The target is the preprotein translocase subunit SecB, a bacterial chaperone that keeps proteins unfolded for export. Its binding site is a largely hydrophobic helical surface, bordered by a strand on one side and a loop on the other.

Target sequence: MMNEEIKSVLRFENYIVKKVLFEYNLQYNNEEAIDIKFDVDADYCVNEEDGSMQVTLETYVFNGEDKTKYPFSMEMEVVGFFSISNVSEEQIENFKPNAVAILFPYVRALISSYTANANVTPLILPPINVNQLLRSKK

The starting design is a 67-residue minibinder that meets this site with its second and third helices.

Starting sequence: NFEDLFDALKELYERLKKQGADPMILDVAEDQLFNLEDKYEDADEDDIEFLEFQAENFIAFLEQYVQ

Backbone model:
């Protein structure tokens, strides 16, 4: 009964695109189909006093040592702004996975939109378990 | 239990879809349904408790968009 009155709720307030780096490879001439190469990192900034949290997703497309294999490379940083009601300090960590899961579809849509506007074949990322990918890096 | 929460989440998603909710919110819901189900298949006892927390919180999150 009292536990239900103290339930924490995650809110997604907004996002911003902090950085986009796009570099087309004019010398790319490969006729073969290429697999999508995608990587992601996350950073968190938490203000325990007001329950606010910023999640930064840093995404990399075709980023690697041999960039000549790909028609372009792309880097994007997106910051999501979240708030959590009725949260204790120890519970904020538990909301990070849901915040990432909320933000990533917006990042996916931005990548698709940008590549379409850059007049390359639009890159449409499939559903990706981003939290599992992030966990495997640690 | 997680299965009851997951079923509730699916019903909430269908409700939002019929309501004509923002396509981005529908995409968020679809991704999370996929991710939670995938994680549940390999979950042990400790994982399931956290998955129930995630599902319950995500239901509360999506309810903010029901009209």
């Amino acid at each position: 009964m009292m536990n239900e009155e103290i339930k924490s709720v995650l809110r997604f307030e907004n996002y911003i695109v902090k950085k986009v780096l796009f570099e087309y490879n004019l010398q790319y001439n490969n006729e073969e189909a290429i697999d999508i190469k995608f990587d992601v990192d996350a950073d968190y900034c938490v203000n325990e006093e007001d329950g606010s949290m910023q999640v930064t997703l840093e995404t990399y497309v075709f980023n690697g040592e041999d960039k000549t294999k790909y028609p372009f490379s792309m880097e994007m940083e997106v910051v999501g702004f979240f708030s959590i009601s009725n949260v204790s300090e120890e519970q904020i960590e538990n909301f990070k996975p849901n915040a990432v899961a909320i933000l990533f579809p917006y990042v996916r849509a931005l990548i698709s939109s940008y590549t379409a506007n850059a007049n390359v074949t639009p890159l449409i990322l499939p559903p990706i378990n981003v939290n599992q990918l992030l966990r495997s890096k640690k | 239990n997680f299965e009851d929460l997951f079923d509730a989440l699916k019903e909430l998603y269908e409700r939002l879809k019929k309501q004509g909710a923002d396509p981005m919110i529908l995409d968020v819901a679809e991704d999370q349904l996929f991710n939670l189900e995938d994680k549940y298949e390999d979950a042990d006892e400790d994982d399931i408790e956290f998955l129930e927390f995630q599902a319950e919180n995500f239901i509360a999150f999506l309810e903010q968009y029901v009209q």

All structures and binding outcomes here are computed predictions, not laboratory measurements. Each candidate carries mutations in the binder and is compared with the template, the best design so far.

In the binder's third helix, F50 packs on target N94 and P97, and F53 on target N94 and F95. Is F50L/F53W positive, negative or null for affinity?

Strongly negative, the prediction says. W53 keeps both partners, but L50 makes no steady contact, and binder Q32 and Q54 lose hydrogen bonds to target N98. Leucine may be too short here, although tryptophan could share the blame.

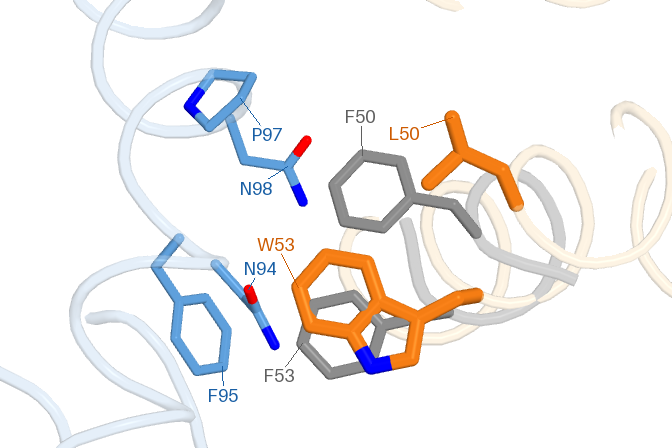
F50L/F53W near target N94, F95, P97 and N98, with old side chains gray, new ones orange and target residues blue. Each close-up shows one of several predicted models, with close polar atoms joined by dashes; the text goes by what most predictions agree on, which may be fewer bonds.

Binder D38 grazes target N129 and Q132, while F58 packs on target I102. Is D38N/F58W a poorer binder than the template?

Yes, it is predicted to be poorer. N38 has no steady contact. W58 spreads over target N98, A101 and I102, but neighboring contacts disappear, including binder Q32's hydrogen bond to N98. The larger ring may crowd the interface, though its effect cannot be separated from that of D38N.

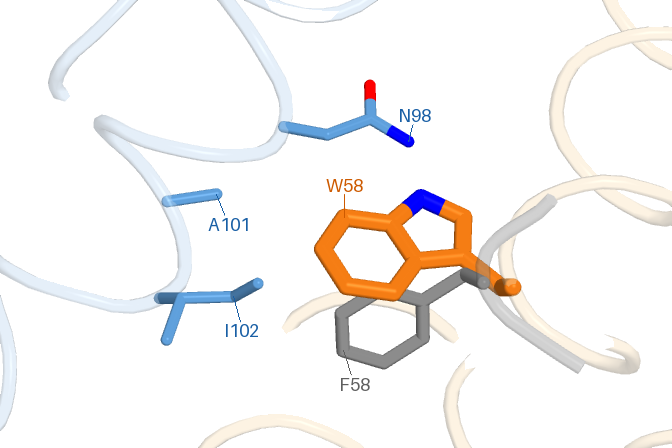
F58W beside target N98, A101 and I102.

Binder M24 rests on target P105, Y106 and A109, and Q64 hydrogen-bonds to target R11 and the backbone of L10. Should we worry that M24E/Q64E might wreck binding?

Yes, binding is predicted to worsen greatly, and the model cannot place the binder with confidence. Position 24 would bring a charge onto a hydrophobic patch, and position 64 loses its ability to donate a side-chain hydrogen bond. Either could be responsible.

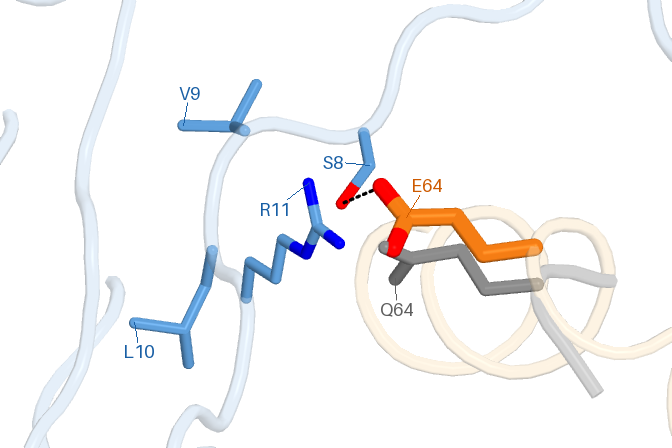
Q64E along target S8, V9, L10 and R11.

Binder K39, in the second helix, lies close to target R135, another positive residue. How does K39D rate for affinity?

Positive, most likely. D39 hydrogen-bonds to target N129 and N131, and binder Q54 also reaches N131. The gain probably comes from removing charge repulsion while giving those amides an acceptor. This candidate becomes the template.

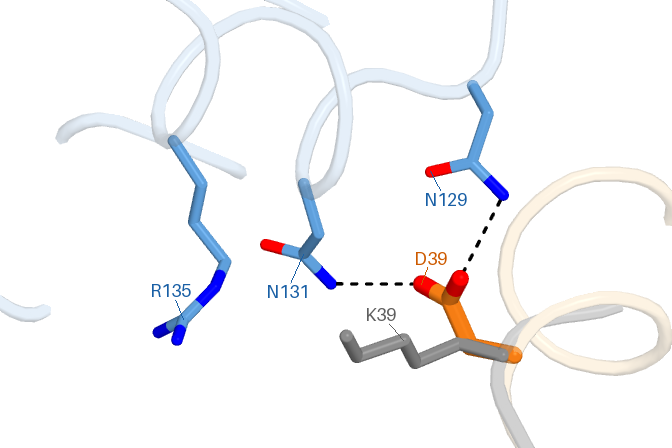
K39D near target N129, N131 and R135.

Binder V28 packs against target I102 and P105. Does V28E bind more poorly than the template?

Yes, according to the model. E28 touches the same residues, but binder Q32 and Q54 lose hydrogen bonds to target N98. Despite some new contacts nearby, a carboxylate probably pays too much for shedding water on this nonpolar surface.

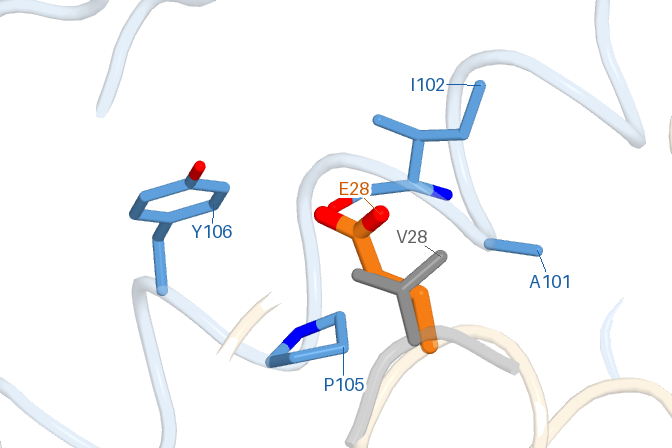
V28E against target A101, I102, P105 and Y106.

Binder L5, in the first helix, has no steady target contact, and D27 only brushes target P105 in this template. Is L5A/D27E a threat to binding?

No, it should enhance it. E27 packs on target P105 and R108 and forms a salt bridge with R108, while A5 stays out of contact. Glutamate's extra methylene plausibly gives better reach, but neither mutation is tested alone. Both join K39D in the template.

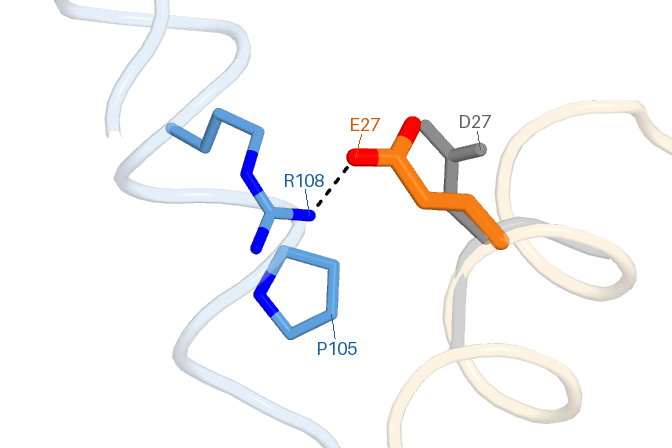
D27E beside target P105 and R108.

Binder M24 still covers target P105, Y106 and A109. Is M24I positive, negative or null for affinity?

Null, most likely, so the template stays. I24 gives up A109 but holds P105 and Y106, suggesting that aliphatic packing on those two is enough.

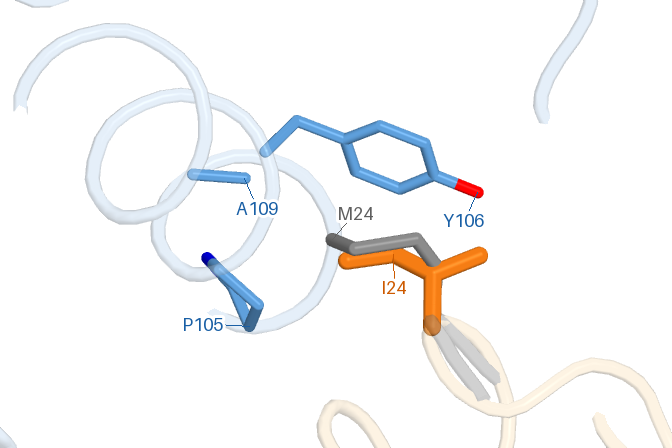
M24I against target P105, Y106 and A109.

Binder F50 lies on target N94 and P97, and F61 on target F12 and I102. Is F50Q/F61L a poorer binder than the template?

Yes, far poorer in the prediction. Q50 only skims target P97 and N131, and L61 keeps I102 but trades F12 for L10. Binder Q54 also loses its side-chain hydrogen bond to target N98. Removing two aromatic rings probably thins the packing, in shares that remain unknown.

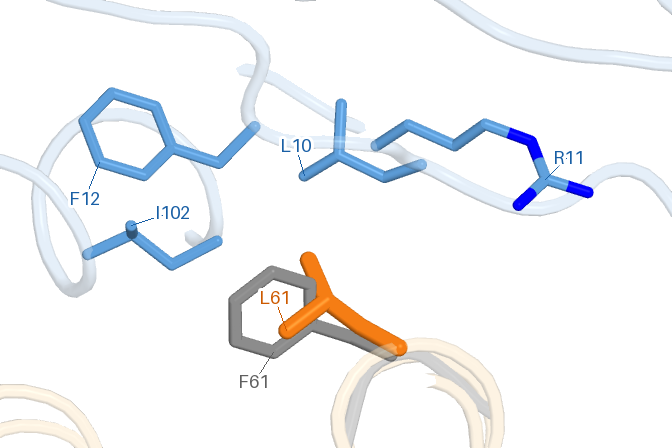
F61L among target L10, R11, F12 and I102.

In the present template, binder V28 nestles against target I102, P105 and Y106. Is there reason to fear V28Y?

Yes, predicted binding falls sharply. Y28 keeps I102 but leaves P105 and Y106 for target A101 and N98, hydrogen-bonding to the latter. Binder Q32 loses its own bond to N98, and D31 and D38 lose contacts too. The ring seems too large for valine's space.

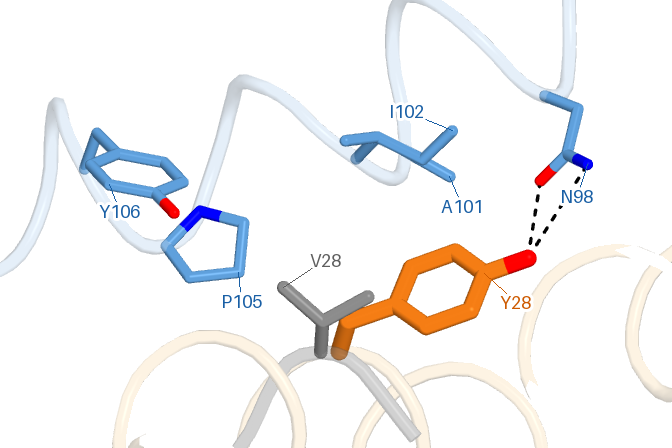
V28Y among target N98, A101, I102, P105 and Y106.

Binder D31 packs on target P105 and pairs with R108, while D39 hydrogen-bonds to target N129 and N131. How does D31E/D39W rate?

Very negative for predicted affinity. E31 keeps the salt bridge but moves from P105 to target P127. W39 merely packs on N131, and binder D38 and Q54 lose hydrogen bonds as well. Disrupting this polar network is a likely cost, though D31E may contribute.

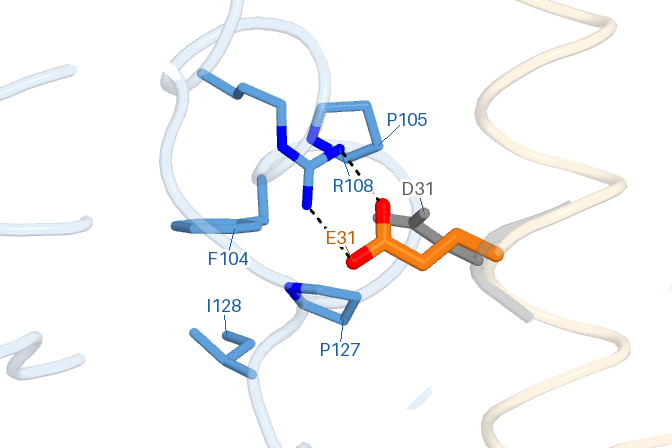
D31E near target F104, P105, R108, P127 and I128.

Consider binder M24 again, on target P105, Y106 and A109. Is M24Y a poorer binder than the template?

Yes, it is expected to bind less well. Y24 retains Y106 and A109 but loses P105. Since isoleucine keeps P105 and is tolerated, covering the proline may matter more than reaching the alanine.

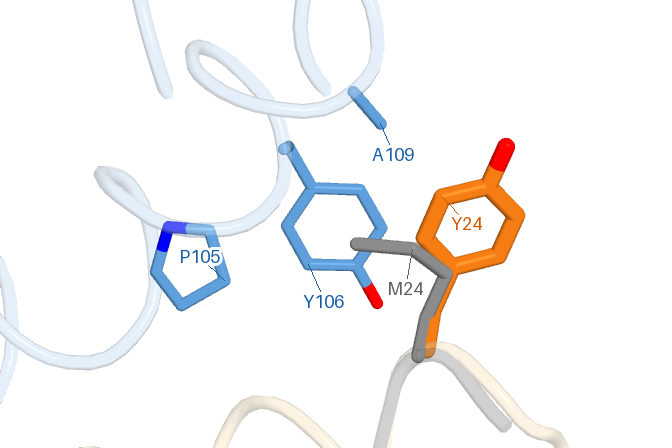
M24Y against target P105, Y106 and A109.

Along from M24 and its patch of target P105, Y106 and A109, binder N35 lightly touches target I128, N129 and V130. Might M24I/N35R wreck binding?

It might, as the predicted loss is large. I24 again holds P105 and Y106, and R35 packs on N129, but binder F34 leaves target P127 and Q54 loses a hydrogen bond to target N98. M24I alone is neutral, which points to arginine, perhaps too long or too positive for this spot.

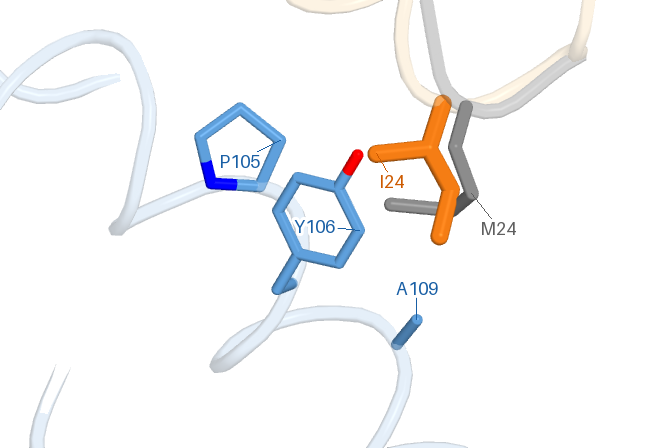
M24I, here paired with N35R, beside target P105, Y106 and A109.

Binder F58 now packs on target N98 and I102. Is F58M positive, negative or null?

Null for affinity, most likely, and it is not kept. M58 only grazes target N98, A101 and I102, and binder D31, Q32 and D38 each lose a contact. The contacts do not explain why this costs so little.

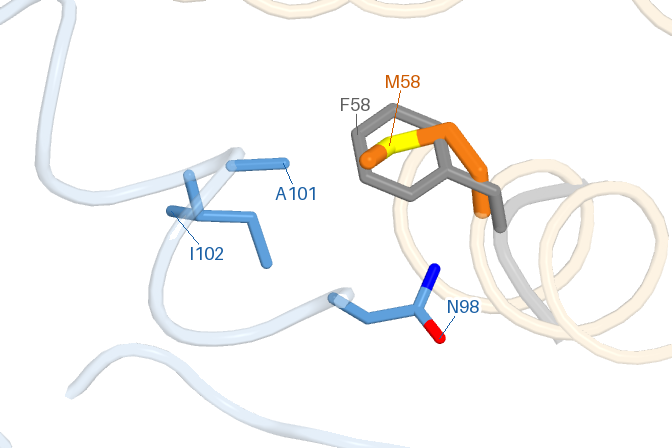
F58M near target N98, A101 and I102.

Binder F34 packs on target P127, and N35 brushes target I128, N129 and V130. Does F34Q/N35H bind more poorly than the template?

Yes, by prediction. Q34 has no steady contact, H35 just reaches I128, and binder D38 loses its hydrogen bond to N129. Losing the ring against proline may loosen the hold on this loop, but histidine could also fit poorly.

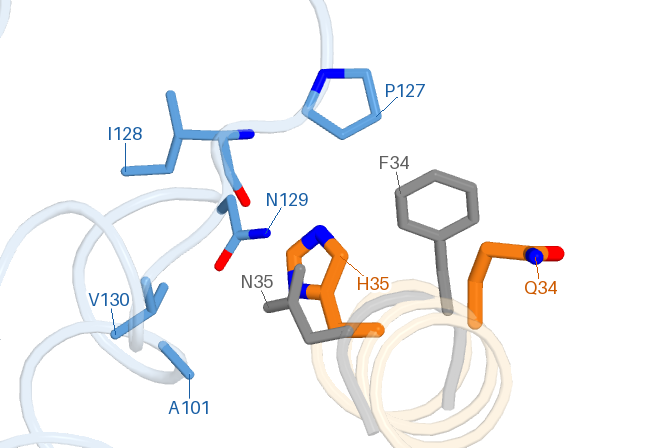
F34Q/N35H near target A101, P127, I128, N129 and V130.

Binder E63, late in the third helix, makes no steady contact with the target. Should the charge reversal E63R worry us?

No, it seems to leave predicted binding alone. R63 finds no lasting partner either, which probably makes its charge unimportant. The template is unchanged.

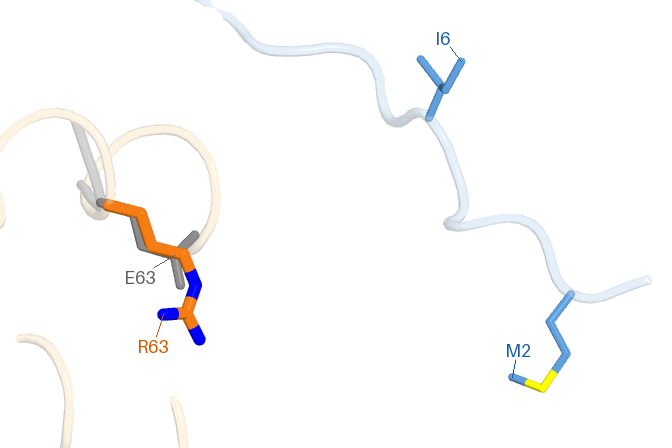
E63R with target M2 and I6.

Binder V28 touches target I102, P105 and Y106, and F61 touches target F12 and I102. How does V28L/F61Y rate for affinity?

Heavily negative, the model suggests. Y61 keeps both partners, but L28 loses Y106, and binder M24, D31 and F34 each lose packing. Even modest extra bulk at 28 may displace the second helix, although the added hydroxyl at 61 cannot be excused.

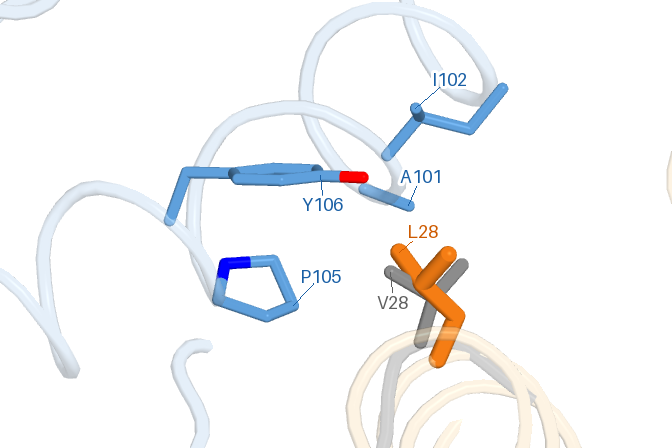
V28L against target A101, I102, P105 and Y106.

Binder L51 makes only glancing contact with target N131. Is L51Y a poorer binder than the template?

No, it is predicted to be equivalent, and it is not carried forward. Y51 hydrogen-bonds to target R135, and binder D39 gains packing on N131. A bond at the interface's edge may do little more than replace one to water.

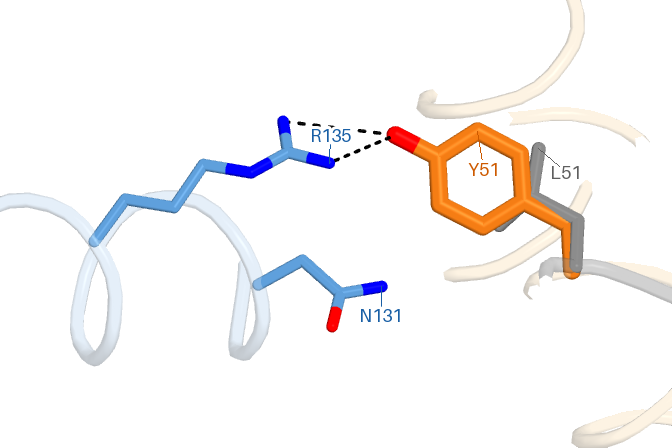
L51Y near target N131 and R135.

Besides L51, which skims target N131, the third helix carries N57, which packs on target F95 and hydrogen-bonds to N98. Is L51A/N57L cause for concern?

Yes, binding is predicted to worsen. A51 has no steady contact. L57 keeps F95 but cannot hydrogen-bond to N98, and binder F58 loses its packing there. Leaving N98 short of a partner is a plausible cause, though L51A is not tested separately.

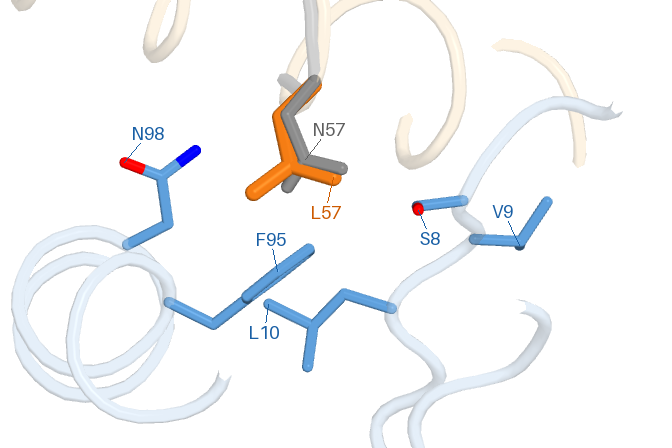
N57L among target S8, V9, L10, F95 and N98.

The best design overall is the starting binder with L5A/D27E/K39D. It has a confidently modelled interface and is predicted to bind far better than the start.

Final sequence: NFEDAFDALKELYERLKKQGADPMILEVAEDQLFNLEDDYEDADEDDIEFLEFQAENFIAFLEQYVQ

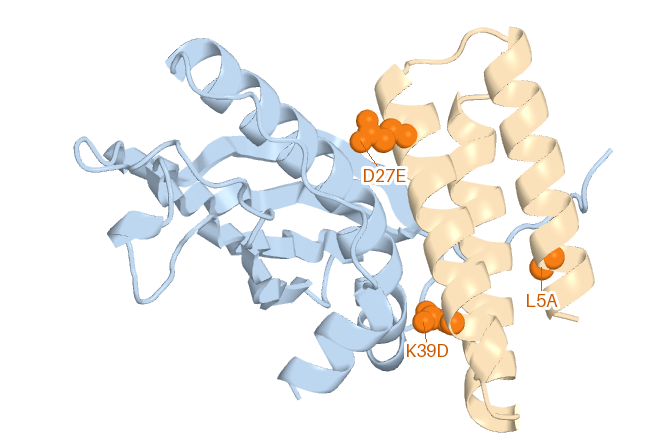
The final complex, with the target pale blue, the binder pale orange and side chains that differ from the start as orange spheres.

On the hydrophobic surface formed by target I102, P105 and Y106, the predictions favor a small valine at binder position 28 and methionine or isoleucine at 24. Charges and aromatic rings are best avoided at both. They also favor keeping binder F34 on target P127, F50 and F53 around target N94, F95 and P97, and F61 on target F12 and I102, though this evidence comes from paired mutations. Position 58 accepts phenylalanine or methionine.

Around that core, the predictions favor acids at binder 27 and 31 facing target R108, and aspartate rather than lysine at 39, beside target N129, N131 and R135. They favor keeping the amides of binder Q32, Q54 and N57 around target N98, and Q64 against the backbone of target L10. Arginine at binder 35 looks harmful, while the single changes at 51 and 63 bring no predicted gain.